# Fitting a helical minibinder to a DUF47 family protein

The site on this DUF47 family protein from Sulfuracidifex poses a mixed chemical problem. Its largely helical surface sets exposed aromatic and aliphatic groups beside acids and amides, so a binder must cover nonpolar patches while giving nearby polar groups suitable partners.

Target sequence: MSMSDIKVSRILFEFETIIKDHSFYLDELQNMIEIPEFDVEKAERLIKRMRRVRRDLERGINVITQNVESMSETNMKEEALGILNYLMTVGLKEEKEMLMQLKDSLTKRGIQNDLEKDVDQIQRILNNISRFSF

Starting binder, 90 residues: MKTISADEYIEFLEEAERIIKEMEENPNPTKESVEFYEEFLEKFTYAFIKLVAELLRSGGDNPEKMIILLQFIDLIWEFKSLLRRRKRNL

Structure prediction before any mutation:
Amino acid sequence: MSMSDIKVSRILFEFETIIKDHSFYLDELQNMIEIPEFDVEKAERLIKRMRRVRRDLERGINVITQNVESMSETNMKEEALGILNYLMTVGLKEEKEMLMQLKDSLTKRGIQNDLEKDVDQIQRILNNISRFSF
Amino acid sequence: MKTISADEYIEFLEEAERIIKEMEENPNPTKESVEFYEEFLEKFTYAFIKLVAELLRSGGDNPEKMIILLQFIDLIWEFKSLLRRRKRNL
């Protein structure tokens, strides 16, 4: 087992929890966009939690992108590439689109926000991993 | 690792479509139903990941499975969005 295999194996294990947390916060984000009552303080707490999870995802993604081509364990390499494609087409893309909707909703209500930074960060992550797409 | 046939992937797509229709027609599912839908979504997502891995291995030279992959993406989005709405009232 190579050093790259070991590094990515840790990330895949960590991603089991991180991706579940991310999915849970996407559930809350969709509810916030769709439910008529809007709680600004709850939105701010949710955005902070999502930023923490996104930071953890980005760190893990960077480990994968720096190591995946040097991996010797074929099944693990394929799992890592599959997860990157899931994040590109579903997970992070969902987050980006929902954050754009939330940004528009807050702007319409006259509430100041900096969600463009979050959208830009996600786009940079997506650009970084695009070379691994199917 | 076991290769999943195109027919098996199609079975996943068909089951996802059945569950989506069920959720559309029954806005107040039981907790047991939601748990089943969440378990299915995990299996469906894993099947998607496996299909991606197969297509990367083959260099994307399987038009039938490429079409199936695009359908997986569309259905994952629809399934997740609808399930979130159905969970809201539990």

Nothing here is measured in a lab: every structure and every effect on binding is a computed prediction.

The binder initially uses its second and third helices. Helix 2 lies along the target's E78 to Y86 and reaches its terminal F134. Helix 3 crosses target T89 to E97 and ends in basic residues facing target D27 to I35. Mutations always refer to the binder, and each variant is compared with its parent, the best design up to that point.

## 1. V52I/S81D/R88L

Predicted affinity falls sharply with V52I/S81D/R88L. On helix 2, I52 keeps valine's contacts with target G82 and N85. On helix 3, D81 loses serine's hydrogen bonding to target Q30, while L88 still touches target N31 and E34 but cannot replace arginine's hydrogen bond and salt bridge. These polar losses are a plausible cause, and the starting design remains the parent.

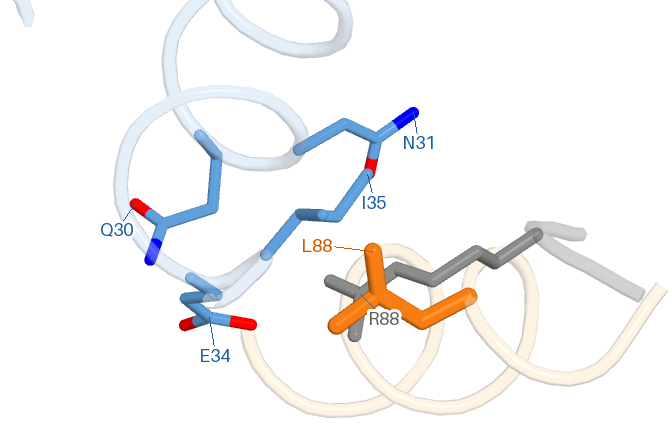
R88L near target Q30, N31, E34 and I35, with the old side chain gray, the new one orange and target residues blue. Here and below, any dashes link polar atoms that lie close in one sampled model; the description keeps to bonds found in a majority of the models.

## 2. L56E/I73S/R88D

L56E/I73S/R88D is predicted to be severely damaging. No reliable binding geometry emerges, so only the parent's contacts offer clues. There, L56 and I73 both lean on target F134, and R88 pairs with target E34. The variant makes the first pair polar and would set an acid against an acid, any of which could hurt.

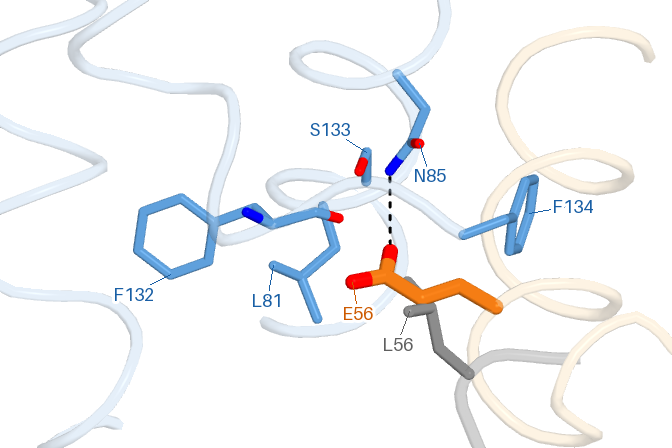
L56E with target L81, N85 and F132 to F134.

## 3. L56Y/R88Q

The predicted effect of L56Y/R88Q is strongly negative. Y56 retains leucine's packing against target L81 and F134 and adds hydrogen bonds to target N85 and the F132 backbone. Q88 hydrogen-bonds to target N31 and E34, but the salt bridge is gone, as is the link from binder S81 to target Q30. A loosened end of helix 3 may outweigh the new contacts, though the mutations are not separated.

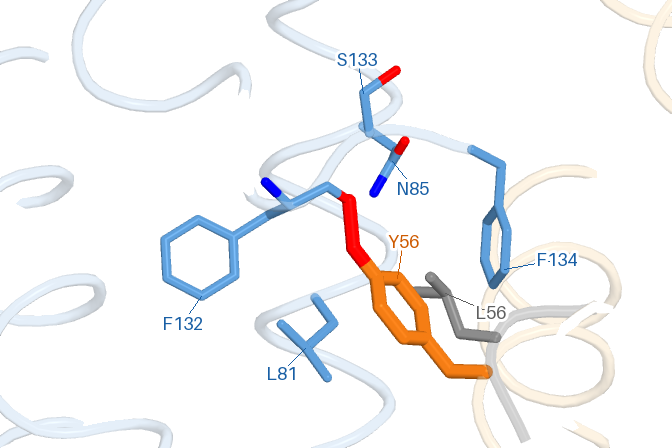
L56Y with target L81, N85 and F132 to F134.

## 4. T45I/I49Y

With T45I/I49Y, predicted affinity rises. Both positions lie on helix 2. I45 meets target Y86 as threonine did, with a wholly nonpolar side chain. Y49 extends isoleucine's contact with target G82 to I83 and Y86; glycine has no side chain, which probably leaves room for a ring. Binder F48 also gains target N85, and L55 gains target F134. The pair shares the credit, and this variant becomes the parent.

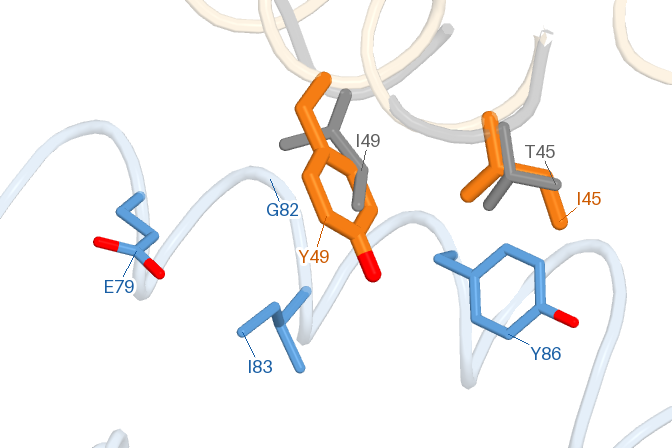
I49Y and T45I with target E79, G82, I83 and Y86.

## 5. K80D/R85K

Predicted affinity drops steeply for K80D/R85K, and the binder has no dependable placement. In the parent, K80 on helix 3 hydrogen-bonds to target Y86 and pairs with target E94, which aspartate would likely repel. K85 keeps the charge that R85 offers target E34, but has less reach. The charge reversal is the more obvious suspect.

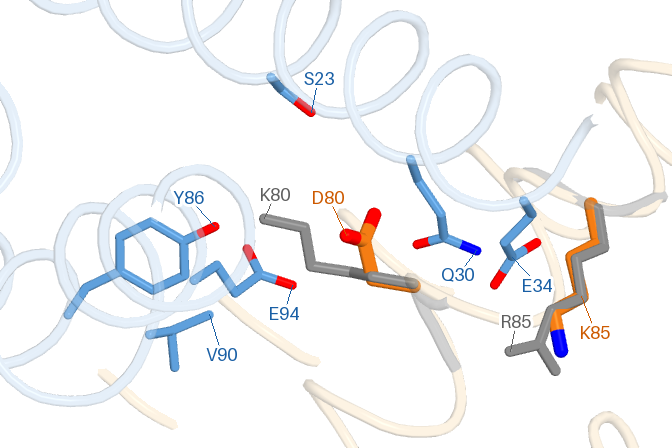
K80D and R85K, laid onto the parent's pose, with target Q30, E34, Y86, V90 and E94.

## 6. Y49K/A53L/L55Y

Y49K/A53L/L55Y is predicted to be tolerated, with essentially no change. K49 touches target G82 but gives up tyrosine's contacts with I83 and Y86. L53 and Y55 keep their predecessors' partners, target E78 and F134 respectively. Added packing on target F134 from binder V52 and I73 may compensate, so a ring at 49 appears dispensable here. The parent is retained.

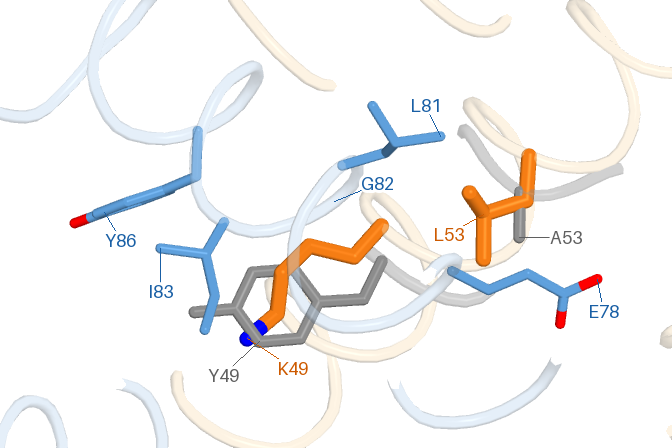
Y49K and A53L with target E78, L81, G82, I83 and Y86.

## 7. I45F/F48T/R85K

For I45F/F48T/R85K, the predicted effect is heavily negative, and the docking is uncertain. The parent's I45 and F48 both cover target Y86, with F48 also reaching target N85. Enlarging one and shrinking the other could spoil that fit, while K85 may pair less well with target E34.

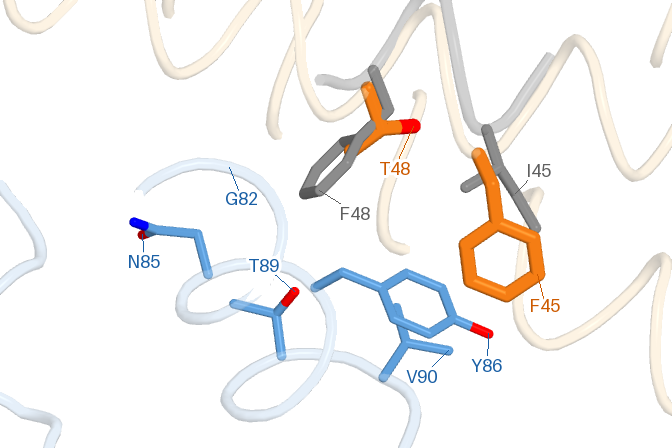
F48T and I45F, laid onto the parent's pose, with target G82, N85, Y86, T89 and V90.

## 8. A53H/K80S

A53H/K80S brings a large fall in predicted affinity. The complex is too uncertain to assign contacts. Histidine may crowd target E78, against which the small A53 sits. Serine lacks both lysine's charge and the long hydrocarbon stem that rests against target E94.

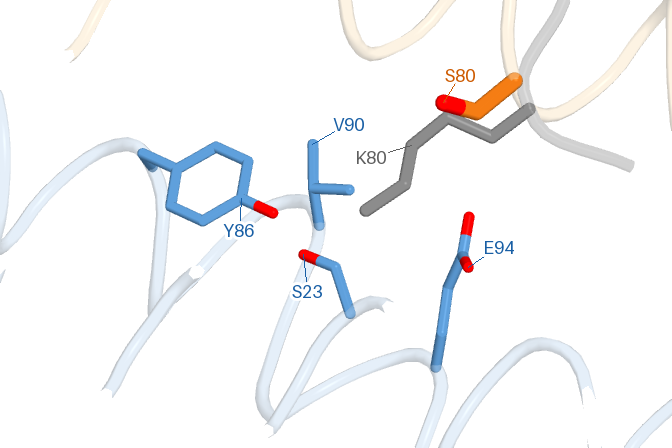
K80S with target S23, Y86, V90 and E94.

## 9. S81L/R85L

Predicted affinity falls with S81L/R85L. Neither leucine holds a lasting contact, so the binder gives up hydrogen bonding to target Q30 and a salt bridge to target E34. Binder K80 also lets go of its hydrogen bond to target Y86, forming one to target S23. Nonpolar side chains seem to gain little on this polar edge.

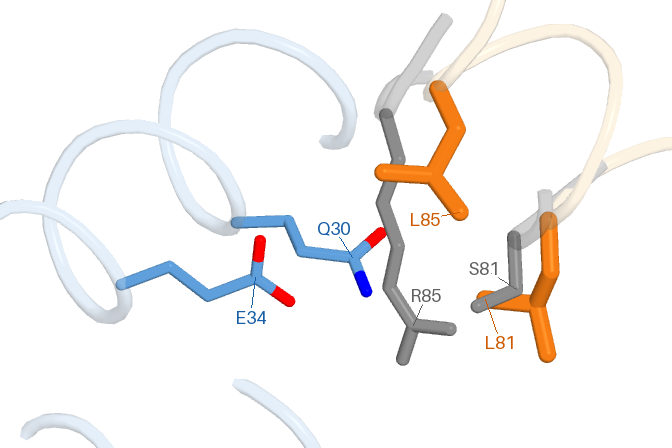
R85L and S81L with target Q30 and E34.

## 10. A53K/L55F

A53K/L55F is predicted to be very damaging. Yet K53 still packs against target E78 and adds a hydrogen bond to target N75, and F55 keeps leucine's contact with target F134. Binder F48 slips off target N85 and Y49 off target G82, suggesting a shift of helix 2, but the contacts do not explain so large a loss.

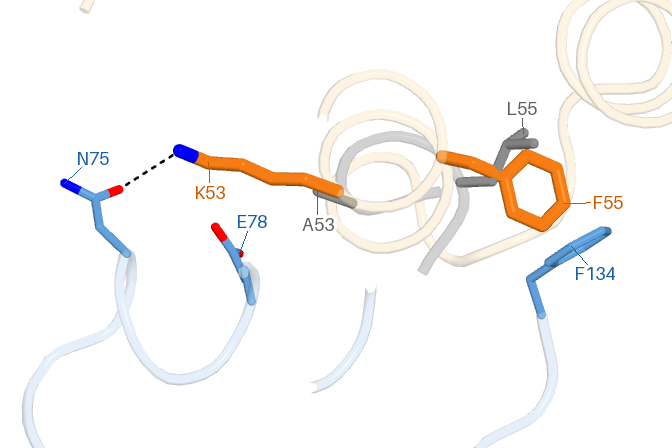
A53K and L55F with target N75, E78 and F134.

## 11. Y49F/R84F

The predicted effect of Y49F/R84F is markedly negative. F49 preserves tyrosine's packing on target G82, I83 and Y86. The change on helix 3 is more drastic: R84 bridges target D27 and E94 and hydrogen-bonds to target Q30, whereas F84 merely rests against target D27, Q30 and N31. Removing a positive charge from between these acids is the likelier cause.

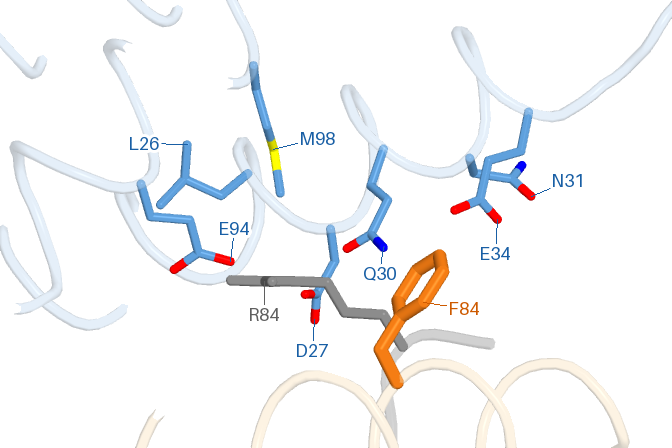
R84F with target L26, D27, Q30, N31, E34, E94 and M98.

## 12. W77F/K80P

W77F/K80P lowers predicted affinity greatly and leaves no credible bound arrangement. The parent's W77 spreads over target V90, K93, E94 and E97 and hydrogen-bonds to the backbone of target T89. Phenylalanine is smaller and has no ring NH to donate. Proline removes K80's interactions and may also kink helix 3, so the effects cannot be untangled.

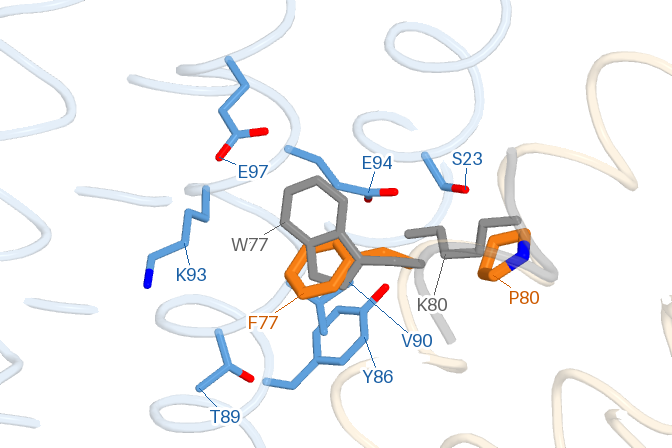
W77F and K80P, laid onto the parent's pose, with target S23, Y86, T89, V90, K93, E94 and E97.

## 13. A53Q/R85K

Predicted affinity declines with A53Q/R85K. Q53 stays against target E78, as alanine does. K85 only grazes target Q30 and E34, losing arginine's salt bridge, and binder S81 loses a hydrogen bond to target Q30. Positive charge alone seems insufficient at 85, perhaps because arginine's longer, broader tip is needed.

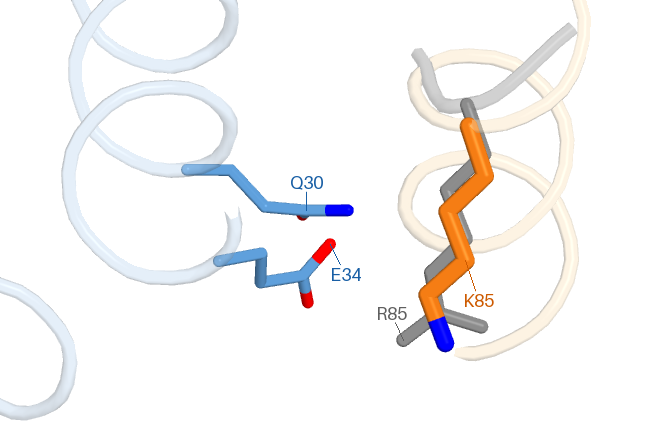
R85K with target Q30 and E34.

## 14. Y46R/K50I/L56N

The predicted effect of Y46R/K50I/L56N is neutral. Positions 46 and 50 on helix 2 have no persistent target contact before or after. N56 loses leucine's contact with target L81 but stays on target F134, which binder V52 now also touches. Position 56 can thus accept an uncharged polar residue in this setting. The parent stands.

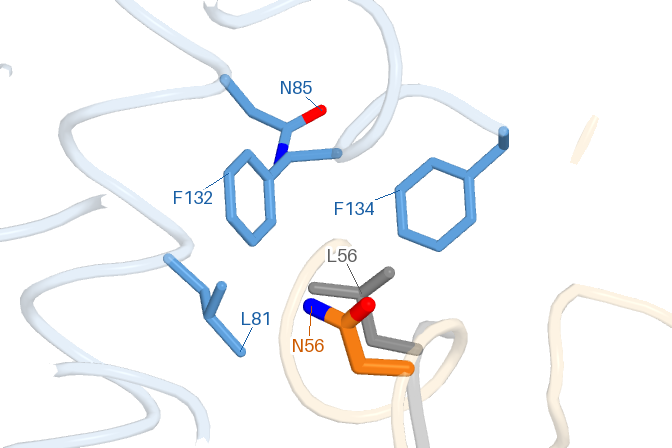
L56N with target L81, N85, F132 and F134.

## 15. E42D/K80L

E42D/K80L leaves predicted affinity about level. D42 drops a marginal contact with target K20. L80 only brushes target Y86, V90 and E94, without lysine's hydrogen bond or salt bridge, so those bonds appear less necessary than they look. Lysine and leucine share substantial hydrocarbon bulk and good helix propensity, which may distinguish them from aspartate, serine and proline. The parent is unchanged.

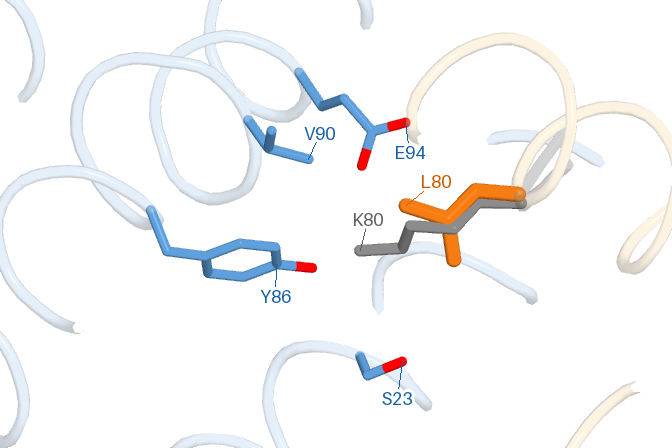
K80L with target S23, Y86, V90 and E94.

## 16. F48L/G60A/R85L

F48L/G60A/R85L is predicted to be highly damaging. L48 keeps target Y86 but no longer reaches target N85, while A60, in a loop, firms up glycine's faint contact with target F134. L85 again forfeits the salt bridge to target E34, and binder S81 detaches from target Q30. The smaller residue at 48 may compound these polar losses.

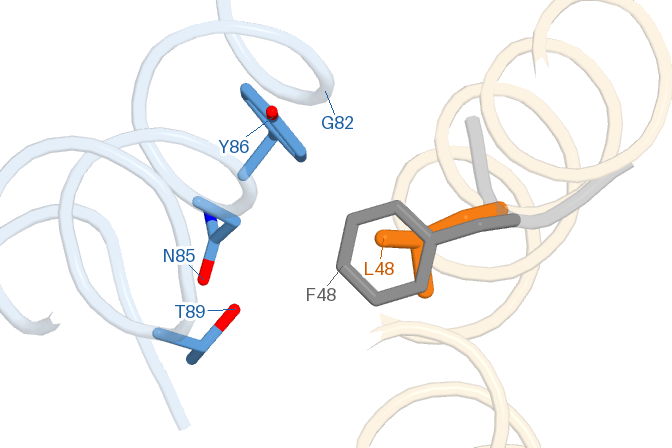
F48L with target G82, N85, Y86 and T89.

## 17. A53G/L56Y/I76L

A53G/L56Y/I76L is predicted to be advantageous. G53 largely withdraws from target E78, and Y56 packs on target L81 and F134, as leucine does. On helix 3, L76 adds target Y86 to isoleucine's contact with target V90. Binder V52 gains target F134 and K80 regains target V90. Closer nonpolar packing may explain the gain, though no mutation is isolated. Y56 also appeared in variant 3, which points to R88Q or the different surroundings as the problem there. This variant becomes the parent.

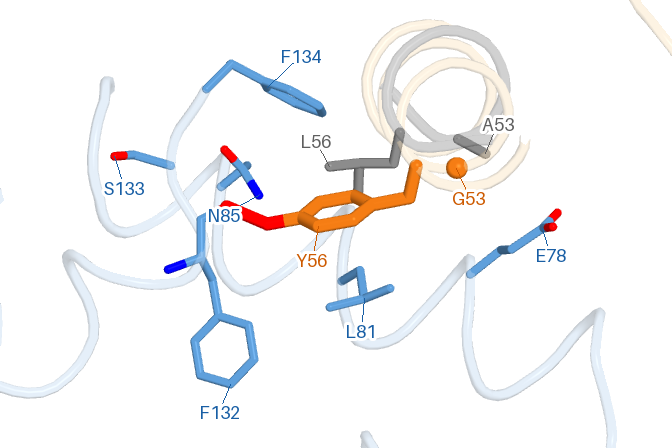
L56Y and A53G with target E78, L81, N85 and F132 to F134.

## The resulting design

The best design overall is variant 17, carrying T45I/I49Y/A53G/L56Y/I76L. Its interface is modelled with confidence, and its predicted affinity is far above the starting design's.

Final sequence: MKTISADEYIEFLEEAERIIKEMEENPNPTKESVEFYEEFLEKFIYAFYKLVGELYRSGGDNPEKMIILLQFIDLLWEFKSLLRRRKRNL

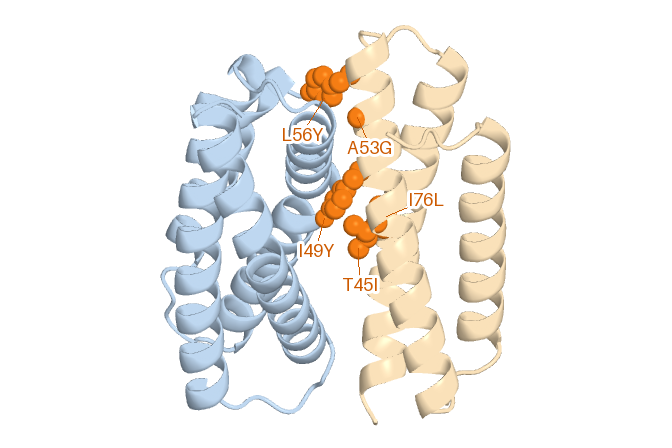
The final complex, with the target pale blue, the binder pale orange and side chains that differ from the start as orange spheres.

## What the target wants

The predictions favor broad nonpolar coverage of target G82, Y86 and V90, supplied by binder I45, F48, Y49, V52 and L76. Binder V52, L55, Y56, M66 and L69 gather around target F134, and W77 offers a large ring and a hydrogen bond to the target T89 backbone. Positions 49 and 56 allow some variety, whereas both variants replacing F48 fare much worse.

At the polar edge, they favor arginine at binder 84, between target D27 and E94, and at 85 and 88, beside target E34, with S81 hydrogen-bonding to target Q30. Every variant altering one of these loses predicted affinity, even with lysine or glutamine as the substitute. Position 80 accepts lysine or leucine. Glycine at 53 belongs to the best design, although leucine is tolerated there.

The changes to avoid are acids facing target E34 or E94, nonpolar replacements on the polar edge, smaller residues at 48 or 77, and serine or proline at 80. Because mutations always came in groups, these preferences are inferences from predicted patterns.